The target is 3340_t:CDS:1, a protein from Acaulospora morrowiae; the sequence used here may be a single domain of it.

Target sequence: MAQFHSIAKIFKDHIDTMPNIPFLDVESIIEQMPNTRRTLGSLGAFYYIIRFIINQSGLNIYSPTIFDEAISYTTEIIWATLNENERKRYRSLSKQVNNANGNGQQLSNSDQAQFAQDLFNGIQW

The site is largely helical, with some loops, and mixes nonpolar patches with charged and polar side chains. The binder is a three-helix miniprotein of 63 residues.

Starting binder: SFYLLILEAIGSGSSKEELKEIIKIAMKFIIKQMRASKDSDYIQDLLEEAKKLASLYEKYVKQ

Predicted complex (target, then binder):
């Protein structure tokens, strides 16, 4: 039933055995990104760190069709346990990635809201 | 987060019609929250969430 729940538990249990969640440099995150034109938020940067750990641990052999969902689920569960200082470090990292990718122009708050509205309006419901 | 709730619904075998309704409501709520907030970092995280919900719709509802 919750196949990616079971996989995500395996991922989280592995990460829980580690003394620290390693911090990745900007280049290591960029190498994983399928589209470097997309801007990352703080959670997006953390996702690529979790993804890196799972791949390095050889746990990427589980269910390739739902691998990204399992990583995303694991990421969000662990993210909820982080304190504000830890989250700020990932926010700083995401900004460094965006700058390195040439995404130096960030959308304004209103433009981001309009982007989400346009995305919603473009969906064939 | 709405993304986690929707992933749990997918894993529980929710129908495409149920997923469509949940995702639609969640995206409307996210946009409303984006417009009400002044916290740029929060707004960026909400935009990422909206994009992820749209991807789930394409993968699990539209298909």
């Amino acid at each position: 039933m919750a196949q990616f729940h079971s996989i995500a538990k395996i991922f989280k249990d592995h990460i829980d055995t580690m003394p620290n969640i390693p911090f990745l440099d900007v280049e290591s995150i960029i190498e994983q990104m399928p589209n470097t034109r997309r801007t990352l938020g703080s959670l997006g940067a953390f996702y690529y760190i979790i993804r890196f750990i799972i791949n390095q641990s050889g746990l990427n052999i589980y269910s390739p069709t739902i691998f990204d969902e399992a990583i995303s689920y694991t990421t969000e569960i662990i993210w909820a346990t982080l304190n504000e200082n830890e989250r700020k470090r990932y926010r700083s990292l995401s900004k460094q990635v965006n700058n390195a990718n040439g995404n130096g122009q960030q959308l304004s708050n209103s433009d981001q809201a309009q982007f989400a509205q346009d995305l919603f309006n473009g969906i064939q419901w | 987060s709405f993304y986690l709730l929707i992933l749990e619904a997918i894993g529980s075998g929710s129908s495409k019609e149920e997923l469509k309704e949940i995702i639609k409501i969640a995206m409307k709520f996210i946009i409303k929250q984006m417009r009400a907030s002044k916290d740029s970092d929060y707004i960026q995280d909400l935009l990422e969430e909206a994009k992820k919900l749209a991807s789930l719709y394409e993968k699990y509802v539209k298909q």

All structures and binding outcomes here are predictions from modelled complexes, not measurements.

Would you expect arginine in place of the binder's Lys59 to destabilise the complex?

Result: No, stability likely stays the same. In the third helix, arginine keeps lysine's salt bridge and packing with target Glu69, and trades a hydrogen bond to the backbone of target Thr65 for packing against that residue. Either long, positive side chain seems to serve. The starting design remains the current lead.

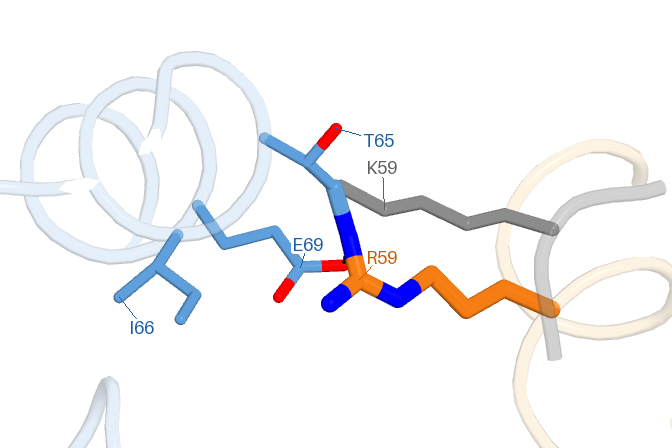
Arginine in place of Lys59 near target Thr65, Ile66 and Glu69, with the old side chain gray, the new one orange and target residues blue. Throughout, dashed lines are the polar contacts of just the one model drawn; only those that persist from model to model count as bonds in the text.

Is binding lost with leucine in place of the binder's Ile43?

Result: No, it is predicted to be preserved. Both isomers rest against target Asn109 and Gln112 from the third helix, while a hydrogen bond to Asn109 passes from binder Ser40 to the backbone of binder Lys38. The edit is not kept.

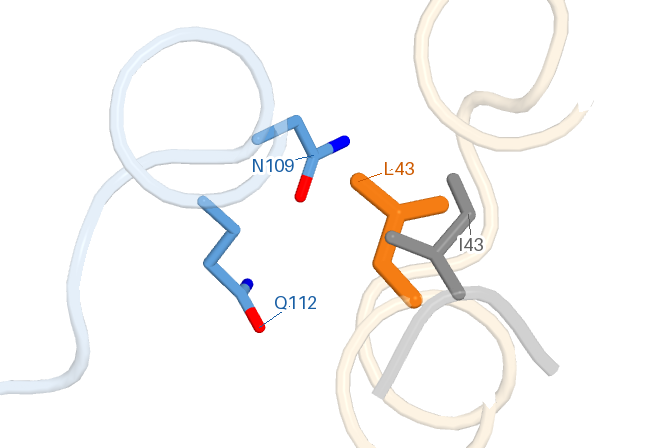
Leucine in place of Ile43, with target Asn109 and Gln112.

What does isoleucine in place of the binder's Glu48 do to binding?

Result: Improvement, as predicted. Both side chains only graze target Thr39, Leu40 and Gly41 from the third helix, and binder Asp41 stops packing against target Arg91, so the contacts don't explain the gain. Possibly a nonpolar residue is easier to shield from water here than an unpaired charge. This variant becomes the current lead.

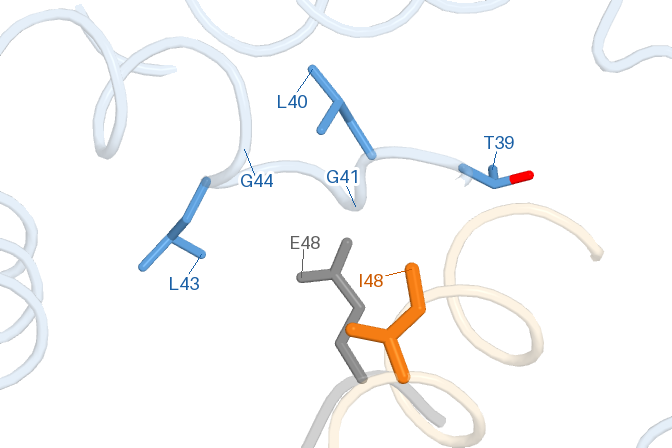
Isoleucine in place of Glu48, with target Thr39, Leu40, Gly41, Leu43 and Gly44.

Could phenylalanine in place of the binder's Leu4 give a tighter hold on the target?

Result: No, the modelled hold stays similar. The ring lies against target Tyr73, Glu76 and Ile77, just as leucine does. This first-helix position apparently has room for more bulk but gains no new partner from it. Leucine stays.

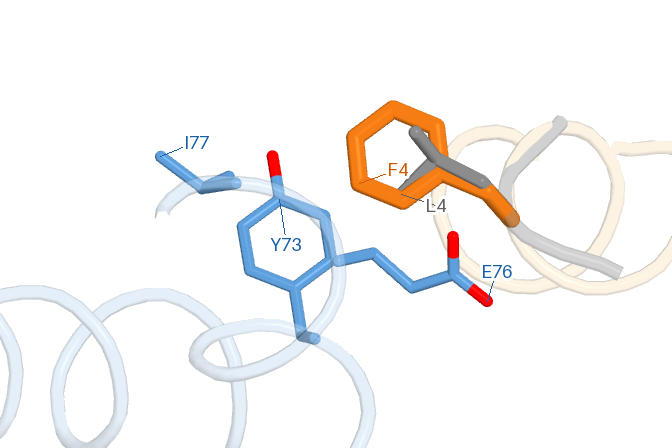
Phenylalanine in place of Leu4, with target Tyr73, Glu76 and Ile77.

Would you expect aspartate in place of the binder's Glu8 to destabilise the complex?

Result: Yes, the complex is likely destabilised. Aspartate keeps this first-helix position's hydrogen bond and packing with target Tyr73 and adds a bond to target His5, though binder Lys59 no longer packs against target Glu69. The local contacts don't account for the decline; aspartate's poorer fit to helices may contribute. The current lead keeps glutamate.

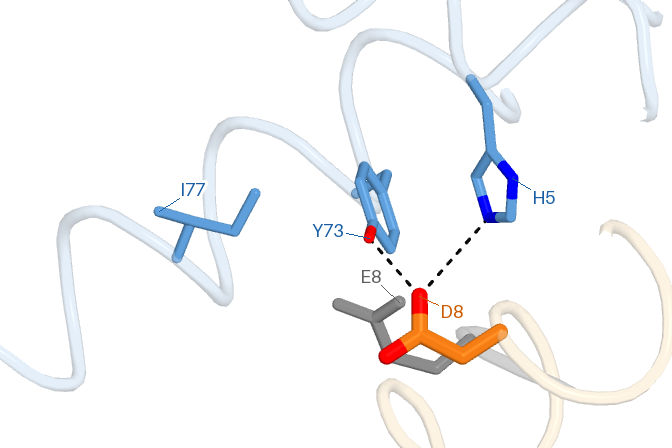
Aspartate in place of Glu8, with target His5, Tyr73 and Ile77.

Is binding lost with glutamate in place of the binder's Asp41?

Result: Yes, predicted binding declines sharply. Near the start of the third helix, aspartate forms a salt bridge with target Lys95. Glutamate keeps it and adds packing and a salt bridge with target Arg91, so the contacts leave the drop unexplained. The shorter acid may suit the geometry of this helix end better, and it stays.

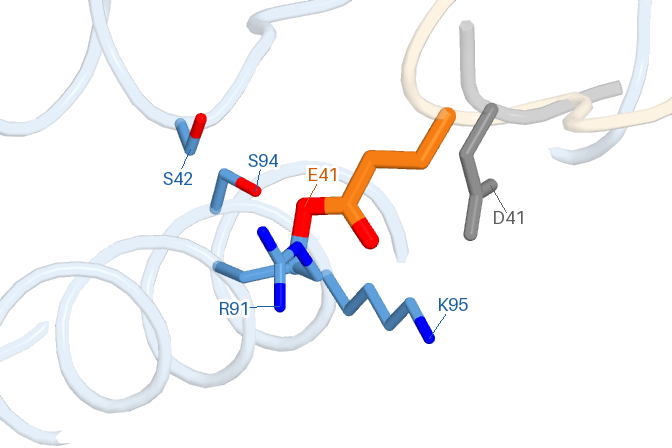
Glutamate in place of Asp41, with target Ser42, Arg91, Ser94 and Lys95.

How would you sum up the effect on binding of valine in place of the binder's Ile10?

Result: A steep predicted decline. Isoleucine reaches from the first helix to target Phe4, whereas valine, one carbon smaller, makes no lasting contact. Binder Leu7 also loses Phe4, binder Tyr3 stops packing on target Ser72, and binder Gly11 loses its backbone hydrogen bond with target Ala2. The helix seems to sit less snugly, and new contacts from binder Asp41 and Asp45 to target Arg91 do not compensate. The edit is dropped.

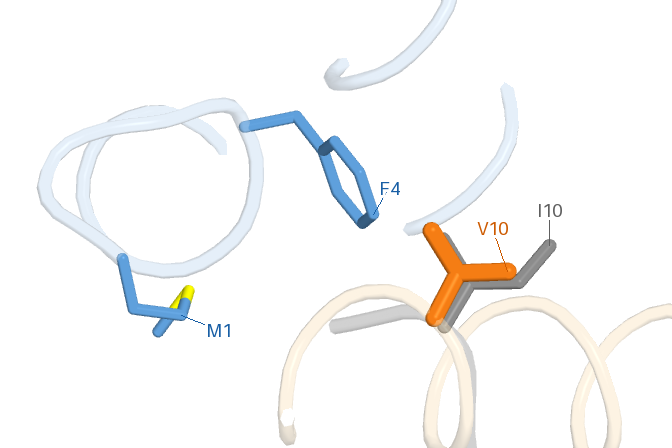
Valine in place of Ile10, with target Met1 and Phe4.

Could serine in place of the binder's Asp45 give a tighter hold on the target?

Result: No, a much looser hold is predicted. From the third helix, aspartate hydrogen-bonds to both the backbone and side chain of target Ser42; serine holds neither steadily. Binder Asp41 also loses its salt bridge with target Lys95, and binder Tyr60 its hydrogen bond with target Glu69. Serine probably lacks the reach and charge to anchor this spot, and is not kept.

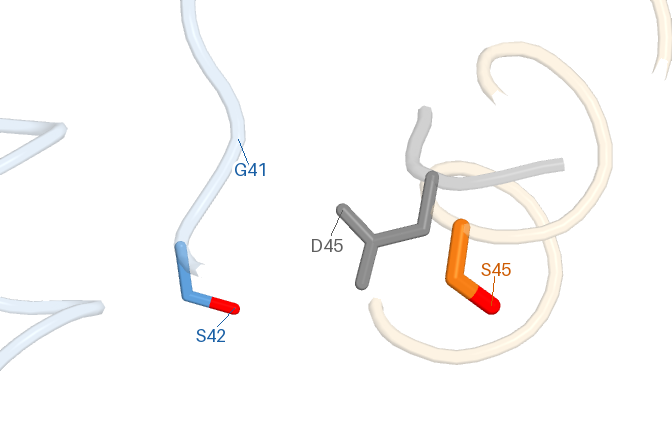
Serine in place of Asp45, with target Gly41 and Ser42.

Would you expect histidine in place of the binder's Lys59 to destabilise the complex?

Result: Yes, it is likely much less stable. Histidine gives up lysine's contacts with target Thr65 and Glu69. Binder Tyr60 stops packing on Glu69 and binder Ile10 on target Phe4, although binder Lys62 gains a hydrogen bond to target Gln124. Since arginine is tolerated, the shorter, mostly neutral histidine suggests that length and positive charge matter. Lysine stays.

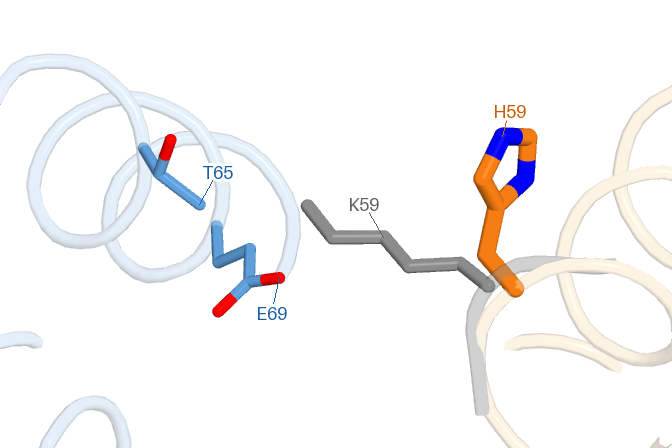
Histidine in place of Lys59, with target Thr65 and Glu69.

Is binding lost with alanine in place of the binder's Ile43?

Result: No, it is expected to be preserved. Alanine only brushes target Asn109 and Gln112. The hydrogen bond to Asn109 shifts from binder Ser40 to the backbone of binder Ser37, and binder Asp41 and Gln44 pick up target Gln106. With leucine also neutral, this position's packing appears dispensable or easily replaced. The current lead is unchanged.

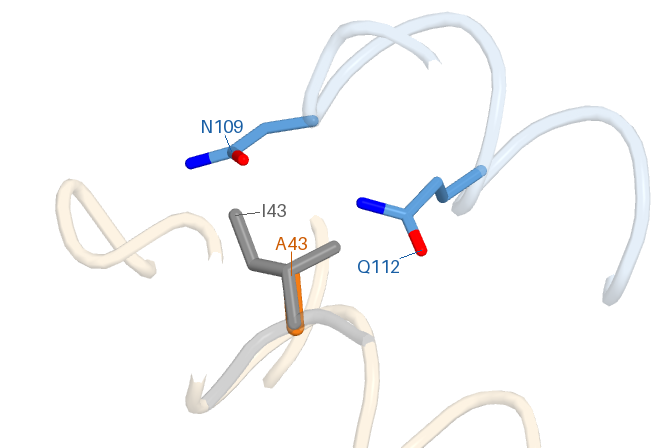
Alanine in place of Ile43, with target Asn109 and Gln112.

What does methionine in place of the binder's Ile10 do to binding?

Result: Decline, according to the prediction. Methionine still meets target Phe4, but the backbone bond between binder Gly11 and target Ala2 goes, as does binder Lys59's packing on target Glu69; binder Lys62 gains a bond to target Gln124. The setback is smaller than valine's, suggesting that reaching Phe4 helps and that isoleucine's shape matters too. Isoleucine stays.

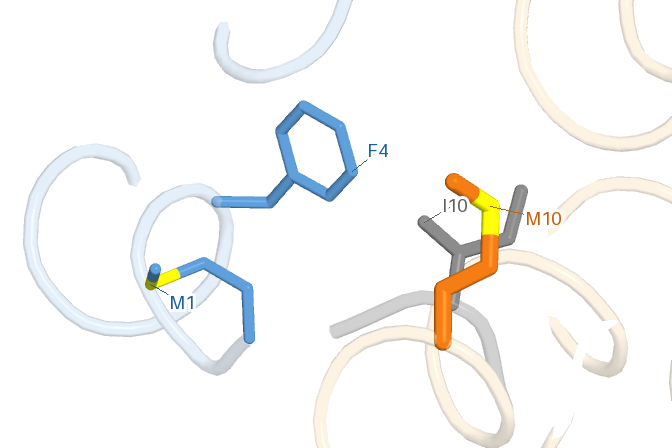
Methionine in place of Ile10, with target Met1 and Phe4.

Could proline in place of the binder's Lys20 give a tighter hold on the target?

Result: No, the computed hold is looser. From the second helix, lysine lies against target Trp125 and hydrogen-bonds to its backbone, while proline hardly reaches it. The bond from binder Gly11 to target Ala2 and binder Lys59's packing on target Glu69 also go. Proline lacks a backbone amide hydrogen and may disturb the helix as well. It is not kept.

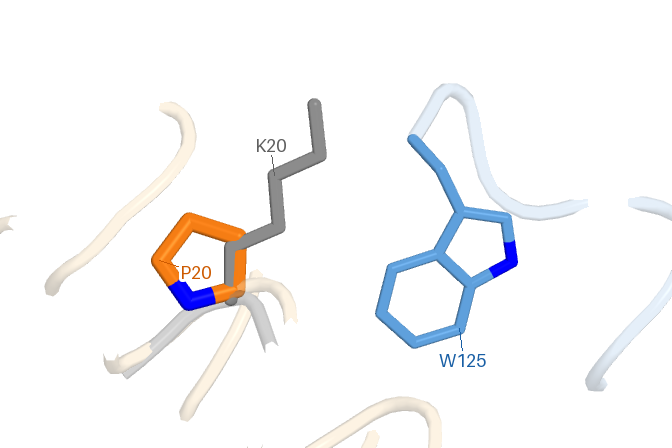
Proline in place of Lys20, with target Trp125.

Would you expect phenylalanine in place of the binder's Ile48 to destabilise the complex?

Result: No, the complex is likely stabilised. Where isoleucine only skims the target, the ring settles against target Arg37, Gly44 and Tyr47. It plausibly fills space left open by the glycine, between partners well suited to an aromatic ring. Nearby, binder Asp39 gains a salt bridge with target Arg91, and binder Asp41 engages target Gly41 and Ser42 while releasing target Lys95. Binder Ser40 loses its bond to target Asn109. This variant becomes the current lead.

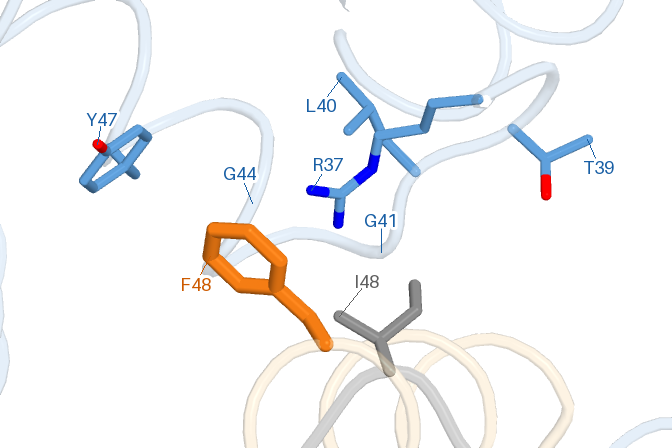
Phenylalanine in place of Ile48, with target Arg37, Thr39, Leu40, Gly41, Gly44 and Tyr47.

Is binding lost with isoleucine in place of the binder's Gly11?

Result: No, it is preserved in the model. Glycine makes only slight contact from the first helix, whereas isoleucine packs against target Phe4, His5 and Tyr73. However, binder Leu7 and Leu56 lose target Glu69, and binder Lys59 loses its bond to target Thr65. Gains and losses may cancel, and glycine stays.

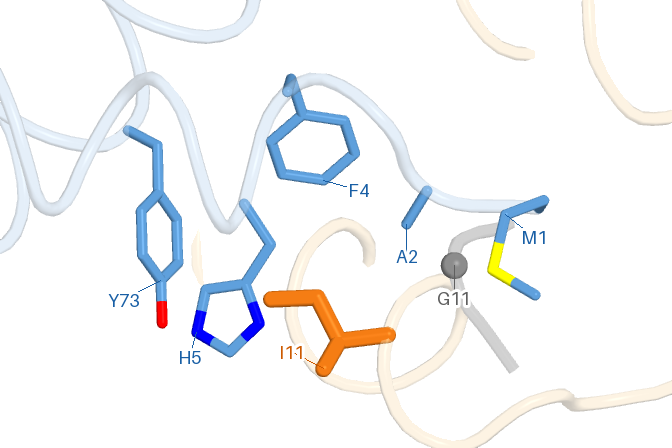
Isoleucine in place of Gly11, with target Met1, Ala2, Phe4, His5 and Tyr73.

How would you sum up the effect on binding of lysine in place of the binder's Tyr60?

Result: A predicted decline. Late in the third helix, tyrosine packs against target Phe4 and Glu69 and hydrogen-bonds to the latter. Lysine offers only a salt bridge to Glu69, and binder Leu7, Ile10 and Phe48 lose their packing on target Tyr73, Phe4 and Gly44, respectively. A charge pair apparently cannot replace the ring's broad surface. The edit is dropped.

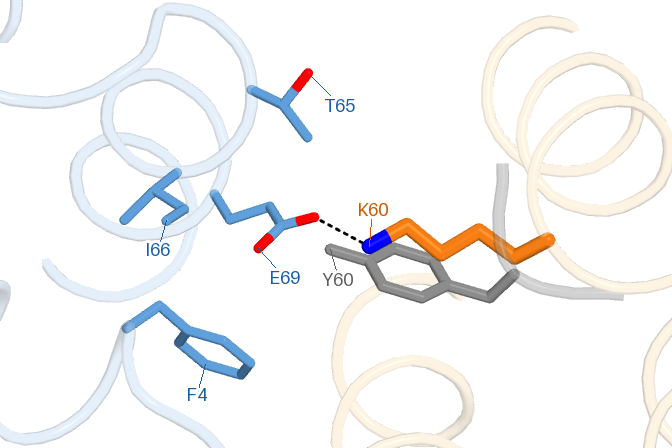
Lysine in place of Tyr60, with target Phe4, Thr65, Ile66 and Glu69.

Could leucine in place of the binder's Lys62 give a tighter hold on the target?

Result: No, the predicted hold stays similar. At the end of the third helix, either residue only grazes target Gln124, so its identity probably matters little. Farther off, binder Asp41 loses its salt bridge with target Arg91, and binder Gln44 moves a hydrogen bond from the backbone of target Leu40 to that of Gly41. The edit is not kept.

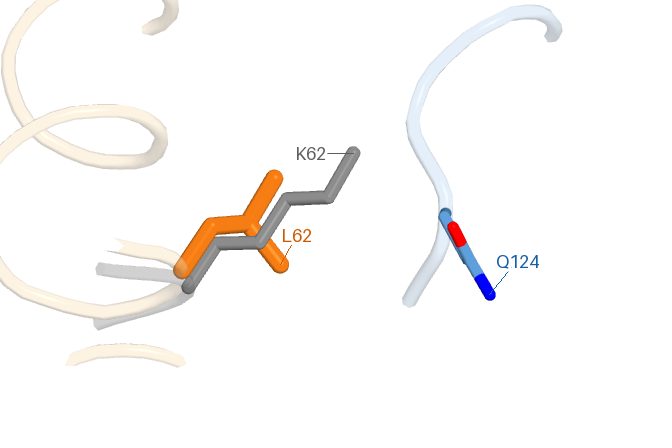
Leucine in place of Lys62, with target Gln124.

The best design overall differs from the start only by phenylalanine in place of Glu48, reached by way of isoleucine. It is predicted to bind far better than the starting design, and its interface is modelled with confidence.

Final binder: SFYLLILEAIGSGSSKEELKEIIKIAMKFIIKQMRASKDSDYIQDLLFEAKKLASLYEKYVKQ

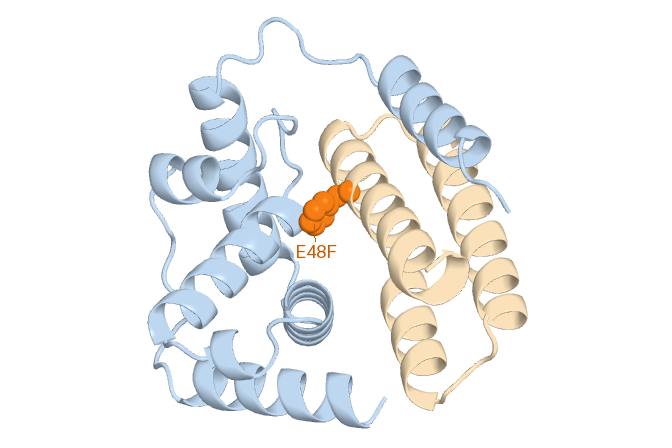
The final complex, with the target pale blue, the binder pale orange and the changed side chain, Phe48, as orange spheres.

What, then, does this target want from a binder?

The predictions favor an aromatic ring at binder position 48, facing target Arg37, Gly44 and Tyr47. They favor binder Ile10 and Tyr60 against target Phe4, and a long positive side chain at binder position 59 beside target Glu69. Aspartate is preferred at binder positions 41 and 45, near target Ser42, as are binder Glu8 by target Tyr73 and binder Lys20 along target Trp125. Binder Met27, Ile31, Met34, Leu47 and Tyr57 cover the target from Gln112 to Trp125, though no variant tests them. Binder positions 4, 11, 43 and 62 tolerate the edits tried.

The predictions argue against shortening side chains that reach a partner at binder positions 10, 45 and 59, putting proline at 20, or trading the ring at 60 for a charge. Even swapping one acid for the other at binder position 8 or 41 is predicted to weaken binding, despite adding contacts.